# Fitting an antibody to a charged face of a hydroxylase reductase

How does a binder grip a surface where arginines and acidic side chains surround a few small nonpolar patches? Burying a charge costs it its water, so it needs a partner, while nonpolar patches need side chains of matching shape. This is the problem posed by a site on the reductase component of p-hydroxyphenylacetate 3-hydroxylase from Pseudomonadota.

Target sequence: MFEPSPERFRAALGRFATGVTIVTARAADGAPVGLTANSFNSVSLEPPLVLWSLALRSRALPVFESAAHYAIHVLGVTQQALAQRFASRQADRWAGVAWTPNADGVPLLPDCAAVFECRSRSRYVEGDHVILVAEVLRCRHDGTASPLLYHGGRFYTEHPL

Starting antibody Fv: VH: QVQLVESGAEVKKPGSSVKVSCKASGGTSKIYIISWVRQAPGRGLEWMGRFVSLGGKTNYAQNFPGRVTITADKSTSTVYMELRSLTSDDTAVYYCARADPGISLSVWGQGTMVTVSS VL: AIRMTQSPSTLSASVGDRVTITCRASQTIDEYLAWYQQKPGKAPKLLIYDADELHSGVPSRFSGSGSGTEFTLTISSLQPDDFATYYCQQDYDQLNLTFGQGTRLEIK

Here is the predicted structure of the unmutated complex.
């Protein structure tokens, strides 16, 4: 039996290795928005559903409250700097970042290990986050990309056992 | 500029209830997350609960067990707080306050004085 | 509930003084601390959020610092308009926001 103090809970969560994603959308004024997330998970194959969670205190919350579409990018090992950029507080996250809009106007980042082009489906507020469920309209992957991994507060990539 | 405009002062008898409204108007009139905070005369600030516009979730402070209900009408950008089973200890100014995304309670209503007396 | 304790309860100071108010949390709240100023008969006004971020329109003589459990609000050169009560508030636990008991700043 153990109490989940903030420190103990974070330490326990950090033992679960995750991939790293960047989620992108358009703000109401047309500006690109993006943030780094490691809460991505699959939900369903039929229909094709994924989820991720967003902090209620995030400055991106209004964008995802109203956005009908967004994209989730699974990052490769060469994209650590991009992951750090979209996790940072800097005001000009998009300066110098290459992207192109998809059919729904959503910013797509190049050279990712996988991309999921999503339609917002449902939202569930729990505690200090919202769980965002999306239907995947289009997806693609690069089987040659080594993944960017996050474990214990640090970035890694795979090594075969 | 966004403003939170609360309903007018009320005088209530013990045992009754009060419902205070909070309307977001001007600028960006979205609700986002609205908290209710009260202040008894000469006393400090006491959080009562919140409404999260995304998903319609509410949460309540435990020191008002079963006495507070927060509701909203998104079409009019209005949030309501109802406090039931009033006692004289509930005499206070009742504020609504909006937490703008990434910022703490940045926009406050003018306050609604509720006086509970026999 | 996360208890917020301010010190001092009352502070007297002269115009031009450097003033420091402290706030202690009963557990870590990371940087999720806000400071409010309240004048009699008025709603609270946000001064600082995230421990050290100055809110728009707040004079630069106000600053905040700290993380974890210990936080300070500093007024670098006290002005007559700064007479007020100051409250700290944590929003680490967004389901149970709590305020300090307040610090009344009196101008000597």

All structures and effects on binding here come from a computer model's assessment of the interface, and none is measured. H: and L: mark the antibody's heavy and light chains, and residues without a prefix belong to the target. Numbering is sequential along each chain. Each candidate is made from, and compared with, the parent sequence, meaning the best design so far.

## The CDR1 loops

What does L:E31D do to the starting design?

Result: Predicted affinity is essentially unchanged, and the substitution is not kept. In CDR-L1, the glutamate has no steady target contact, whereas the shorter aspartate forms a salt bridge with R89 in a target loop. H:L54 also gains contact with V125. An exposed ion pair may barely repay the cost of displacing water.

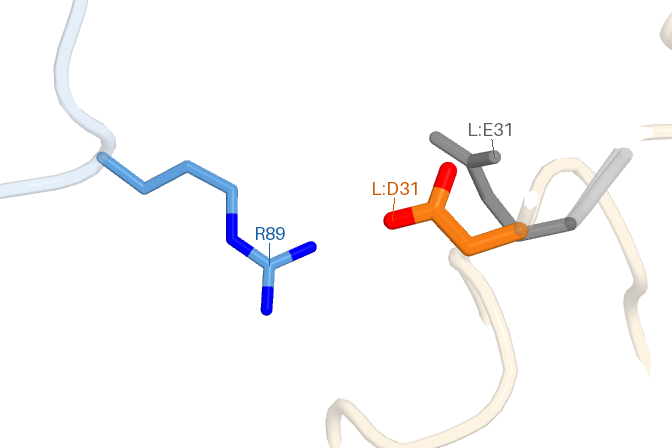
L:E31D near R89, with the old side chain in gray, the new one in orange and the target in blue. Throughout, dashed lines are the polar contacts of just the one model drawn; the text follows the consensus of the predictions, so the two can differ.

How does the larger side chain of H:I33W fare?

Result: It scores about level with the parent sequence, which stays. The CDR-H1 isoleucine only grazes L56, while tryptophan packs against it. H:I31 gains L61 and E65, and H:L54 gains V125, but H:Y32 leaves P62. The gains may be offset by that loss or by the cost of accommodating the ring.

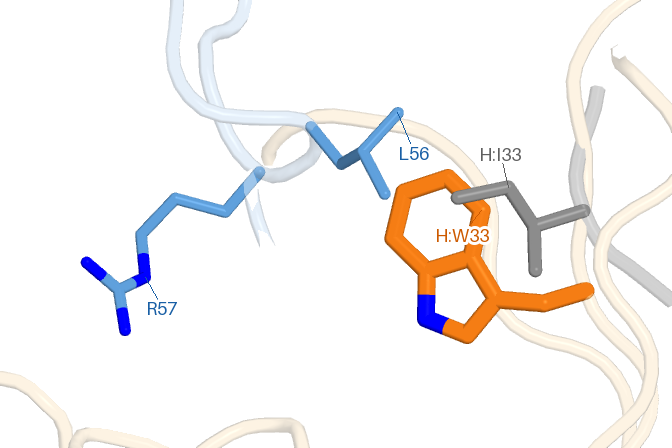
H:I33W with target residues L56 and R57.

## The central loops and their flanks

What happens when H:R50Y, L:T28R and L:L95F are combined?

Result: The candidate is predicted to bind worse and is dropped. In CDR-H2, tyrosine loses the hydrogen bond that H:R50 makes to the G127 backbone. In CDR-L1, arginine loses the threonine's packing on P6, and the nearby salt bridge from L:D30 to R10 disappears, perhaps because a positive charge is unwelcome near R10. The CDR-L3 phenylalanine still rests on G127, as leucine does. H:K30 and H:I31 pick up E65, while H:L54 loses it and H:Y32 loses P62. No single substitution can be blamed.

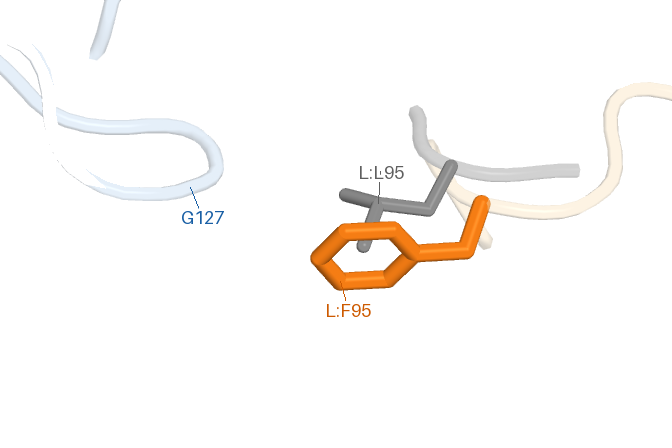
L:L95F beside G127, with the old binder overlaid on the new pose.

What follows from H:L54S, H:G102D and L:L95I together?

Result: They are predicted to destabilize the complex severely and are discarded. In the parent sequence, H:L54 of CDR-H2 lies against E65, R123 and V130, H:G102 of CDR-H3 makes a backbone-to-backbone hydrogen bond with R57, and L:L95 covers G127. The model cannot place this candidate reliably, so its contacts are unknown. Serine removes nonpolar surface and aspartate may crowd a close backbone approach, but both explanations are conjecture.

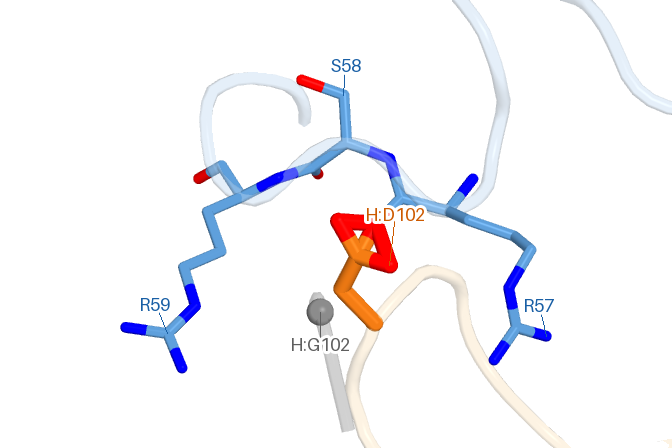
H:G102D beside target residues R57, S58 and R59.

What is the effect of H:S53R in CDR-H2?

Result: Predicted affinity falls, so the serine stays. Serine only brushes E65, and arginine finds no lasting partner despite that nearby negative charge. H:L54 trades E65 and V130 for V125, H:Y32 leaves P62, and H:I31 gains L61 and E65. Any harm appears to be indirect, through the seating of the loops.

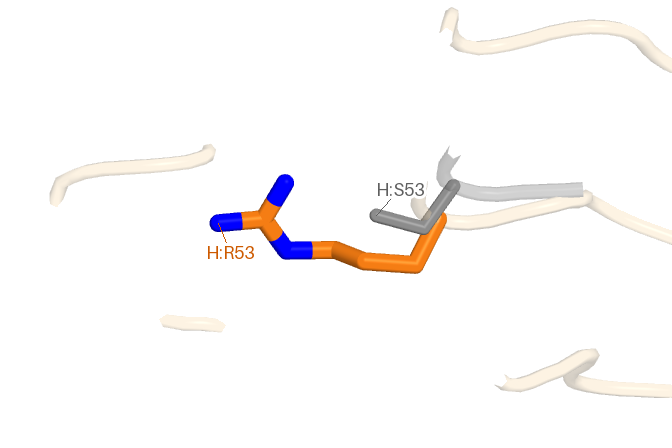
H:S53R with the old binder overlaid on the new pose, and no target residue near enough to draw.

How does a candidate with H:Y32K, L:D30L and L:D91E compare?

Result: It scores below the parent sequence and is set aside. Lysine in CDR-H1 gives up the tyrosine's packing on P62, and leucine in CDR-L1 cannot replace the salt bridge to R10. Glutamate in CDR-L3 preserves the backbone hydrogen bond to R57. Among other shifts, L:D50 pairs with R59 and H:P101 reaches L61. The lost contacts plausibly outweigh these gains, though their separate costs are unknown.

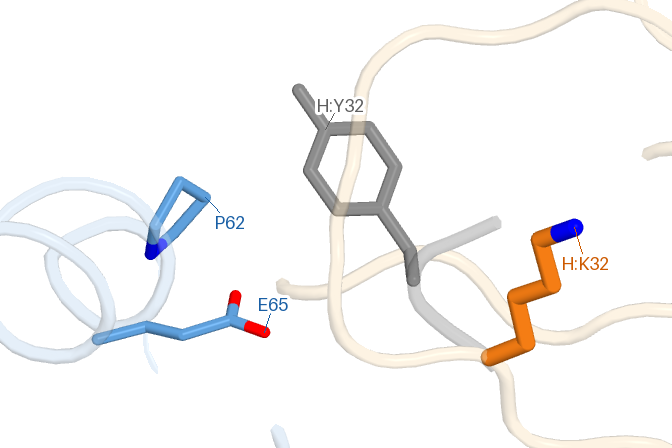
H:Y32K with target residues P62 and E65.

What does L:L95S do on its own?

Result: This substitution is predicted to impair binding and is not adopted. Leucine packs on G127, serine makes no steady contact, and nothing else in the contact pattern changes. Glycine leaves its backbone exposed, and a sizeable nonpolar side chain seems well suited to covering it.

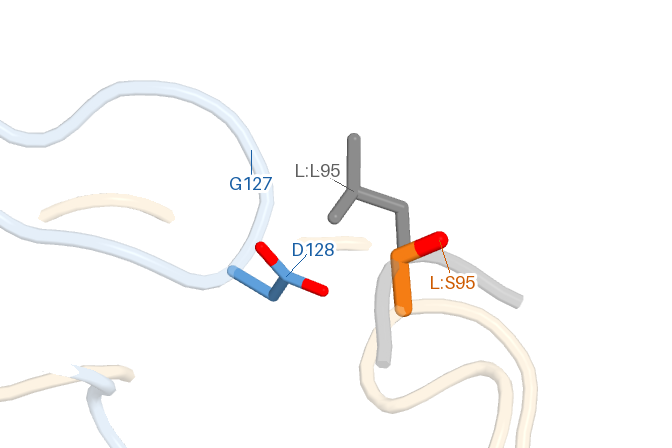
L:L95S beside G127 and D128.

## The heavy chain's second and third loops

How does H:S53K compare with the parent sequence?

Result: Predicted binding hardly moves, and the parent sequence stands. The serine's faint touch on E65 gives way to a lysine with no stable contact. H:I31 gains L61, P62 and E65, while H:Y32 loses P62 and H:L54 loses V130. Unlike the arginine candidate, this one keeps H:L54 against E65, which may account for the difference.

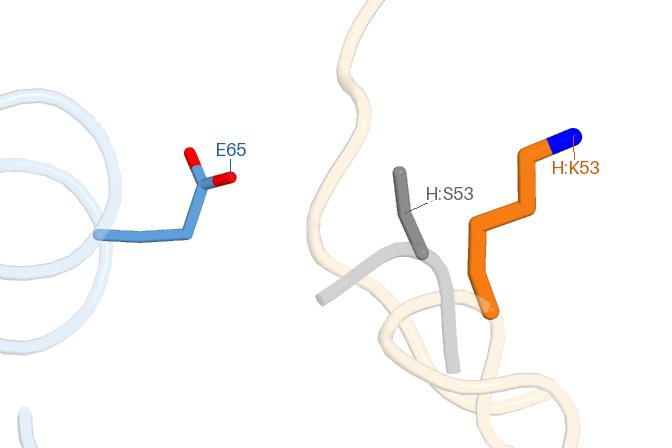
H:S53K near target residue E65.

What comes of H:I103Q in CDR-H3?

Result: The two sequences score much the same, and the substitution is left behind. Isoleucine scarcely reaches R59, and glutamine holds no contact, so little appears to be at stake here. Elsewhere, H:S29 and H:K30 engage E65 as H:L54 releases E65 and V130, and H:Y32 leaves P62.

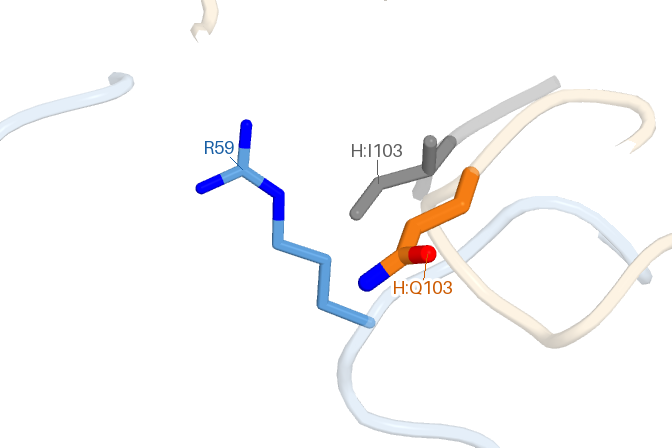
H:I103Q near target residue R59.

What if H:L54Y accompanies H:G102D and L:L95I?

Result: Predicted affinity drops sharply, and the candidate is rejected. No dependable pose emerges to show what becomes of the leucines' packing or the glycine's hydrogen bond to R57. With either small serine or large tyrosine at H:54, the outcome is similar. Suspicion therefore falls on the shared H:G102D and L:L95I, although both replacements of H:L54 could also be harmful.

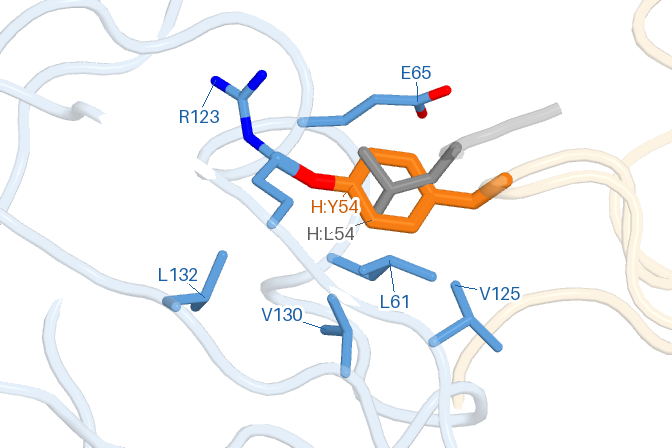
H:L54Y among target residues L61, E65, R123, V125, V130 and L132.

## The target's helices and the G127 loop

What do H:I31Y, H:G56D and L:E31D do together?

Result: The combination is predicted to bind better and becomes the parent sequence. Where H:I31 has no steady contact, tyrosine lies across L61, P62 and E65 of a target helix and hydrogen-bonds to E65. Its ring suits the nonpolar surface, and its hydroxyl suits the carboxylate. Position H:56 in CDR-H2 has no steady contact before or after, and L:D31 again pairs with R89.

Around them, H:P101 gains L61, L:D93 gains P6, H:L54 exchanges R123 for V125, and H:Y32 leaves P62. Since L:E31D alone is neutral, the tyrosine is the likeliest contributor, but no candidate separates it from H:G56D.

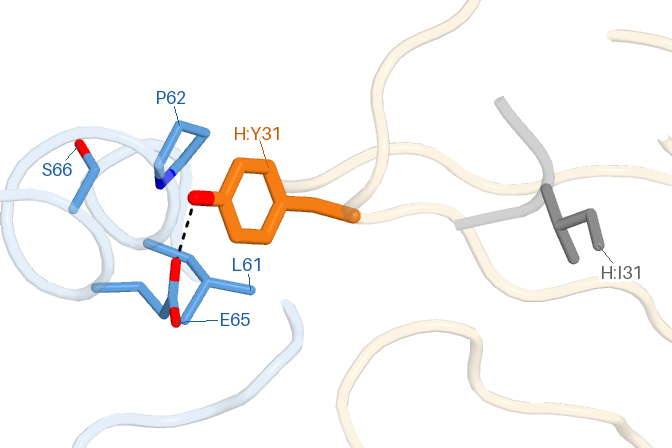
H:I31Y with L61, P62, E65 and S66, the old binder overlaid on the new pose.

What is the effect of L:D93I in CDR-L3?

Result: It is predicted to stabilize the complex and is carried forward with the previous three substitutions. Both side chains pack on P6, in a target helix, but isoleucine offers hydrocarbon to the proline ring where aspartate brings a charge. That better chemical match probably explains the gain. L:Y92 also relinquishes P6, and L:L95 extends its contact to D128.

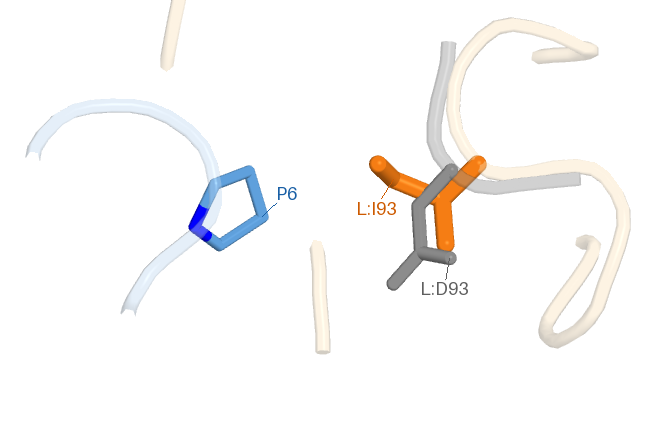
L:D93I against target residue P6.

Does the swap of isomers in H:L54I matter?

Result: The candidate is predicted to bind worse, so leucine remains. Both residues touch L61, E65 and V125. However, H:K30 loses the salt bridge to E65 that it has in the current parent sequence, H:Y31 loses L61, and L:Q27 loses E7. Isoleucine branches closer to the backbone, which may nudge its neighbours out of place.

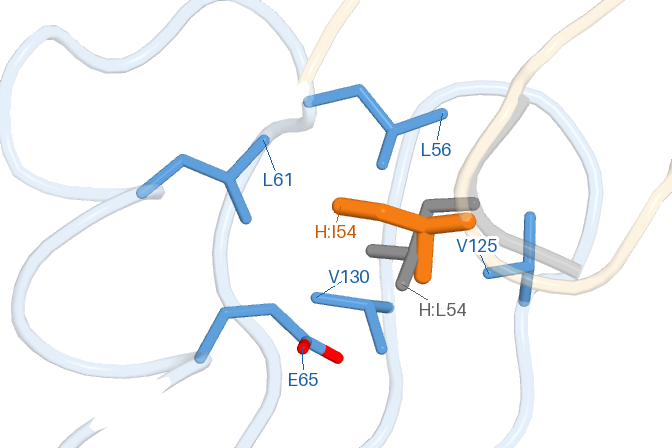
H:L54I among target residues L56, L61, E65, V125 and V130.

How does the interface respond to L:L95D?

Result: It scores far below the parent sequence and is not retained. Leucine packs on G127 and D128, and aspartate holds neither. The contacts of H:K30 with E65 and L:Q27 with E7 also vanish. Like serine, aspartate removes nonpolar cover, and its charge probably adds repulsion from D128.

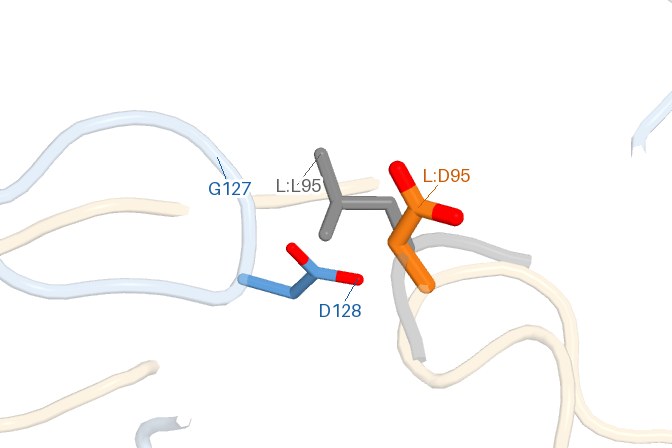
L:L95D beside G127 and D128.

What does H:S53A do?

Result: It is predicted to improve binding and joins the parent sequence. Neither serine nor alanine has a steady target contact in this background, so the contacts do not explain the gain. An effect on the shape of CDR-H2 is possible.

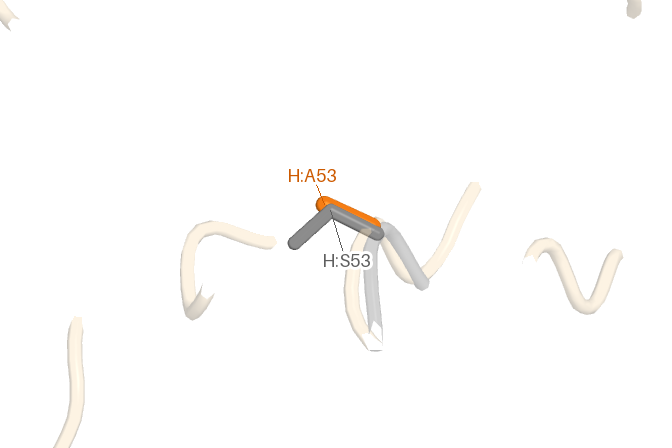
H:S53A, with no target residue close enough to be shown.

## The whole interface

The best design overall carries H:I31Y, H:S53A, H:G56D, L:E31D and L:D93I. It is predicted to bind far better than the starting design, and its modelled interface is confident.

Final sequence: VH: QVQLVESGAEVKKPGSSVKVSCKASGGTSKYYIISWVRQAPGRGLEWMGRFVALGDKTNYAQNFPGRVTITADKSTSTVYMELRSLTSDDTAVYYCARADPGISLSVWGQGTMVTVSS VL: AIRMTQSPSTLSASVGDRVTITCRASQTIDDYLAWYQQKPGKAPKLLIYDADELHSGVPSRFSGSGSGTEFTLTISSLQPDDFATYYCQQDYIQLNLTFGQGTRLEIK

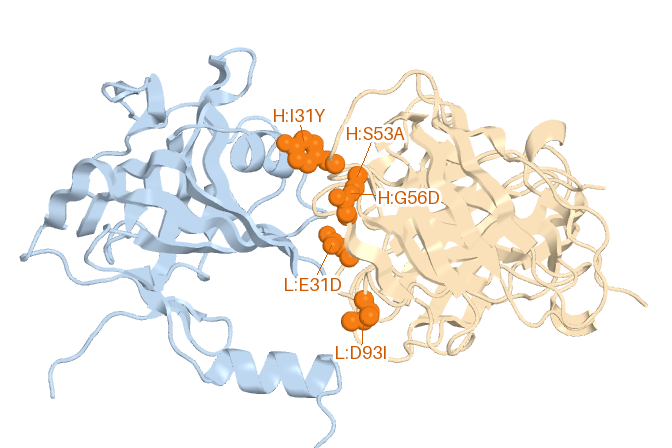
The final complex, with the target in pale blue, the binder in pale orange and side chains that differ from the start as orange spheres.

The predictions favor well-fitted nonpolar side chains on this target's small patches: leucine at L:95 over G127 and D128, isoleucine at L:93 on P6, and leucine at H:54 against L61, E65 and V125. Tyrosine at H:31 appears to suit the L61–E65 stretch, though its support comes from a combined change. Alanine is the best of the residues tried at H:53.

The favored design also keeps a polar framework. H:R50 bonds to the G127 backbone, and H:G102, L:Y32, L:D91 and L:Y92 hydrogen-bond with R57. H:K30 pairs with E65, L:D30 with R10, and L:D31, L:D52 and L:E53 with R89. These contacts seem worth preserving, although adding a salt bridge does not by itself guarantee a predicted gain.

The predictions argue against serine or aspartate at L:95, isoleucine at H:54 and arginine at H:53. They also caution against pairing H:G102D with L:L95I, and against combinations that strip the partners from R10 or the G127 backbone.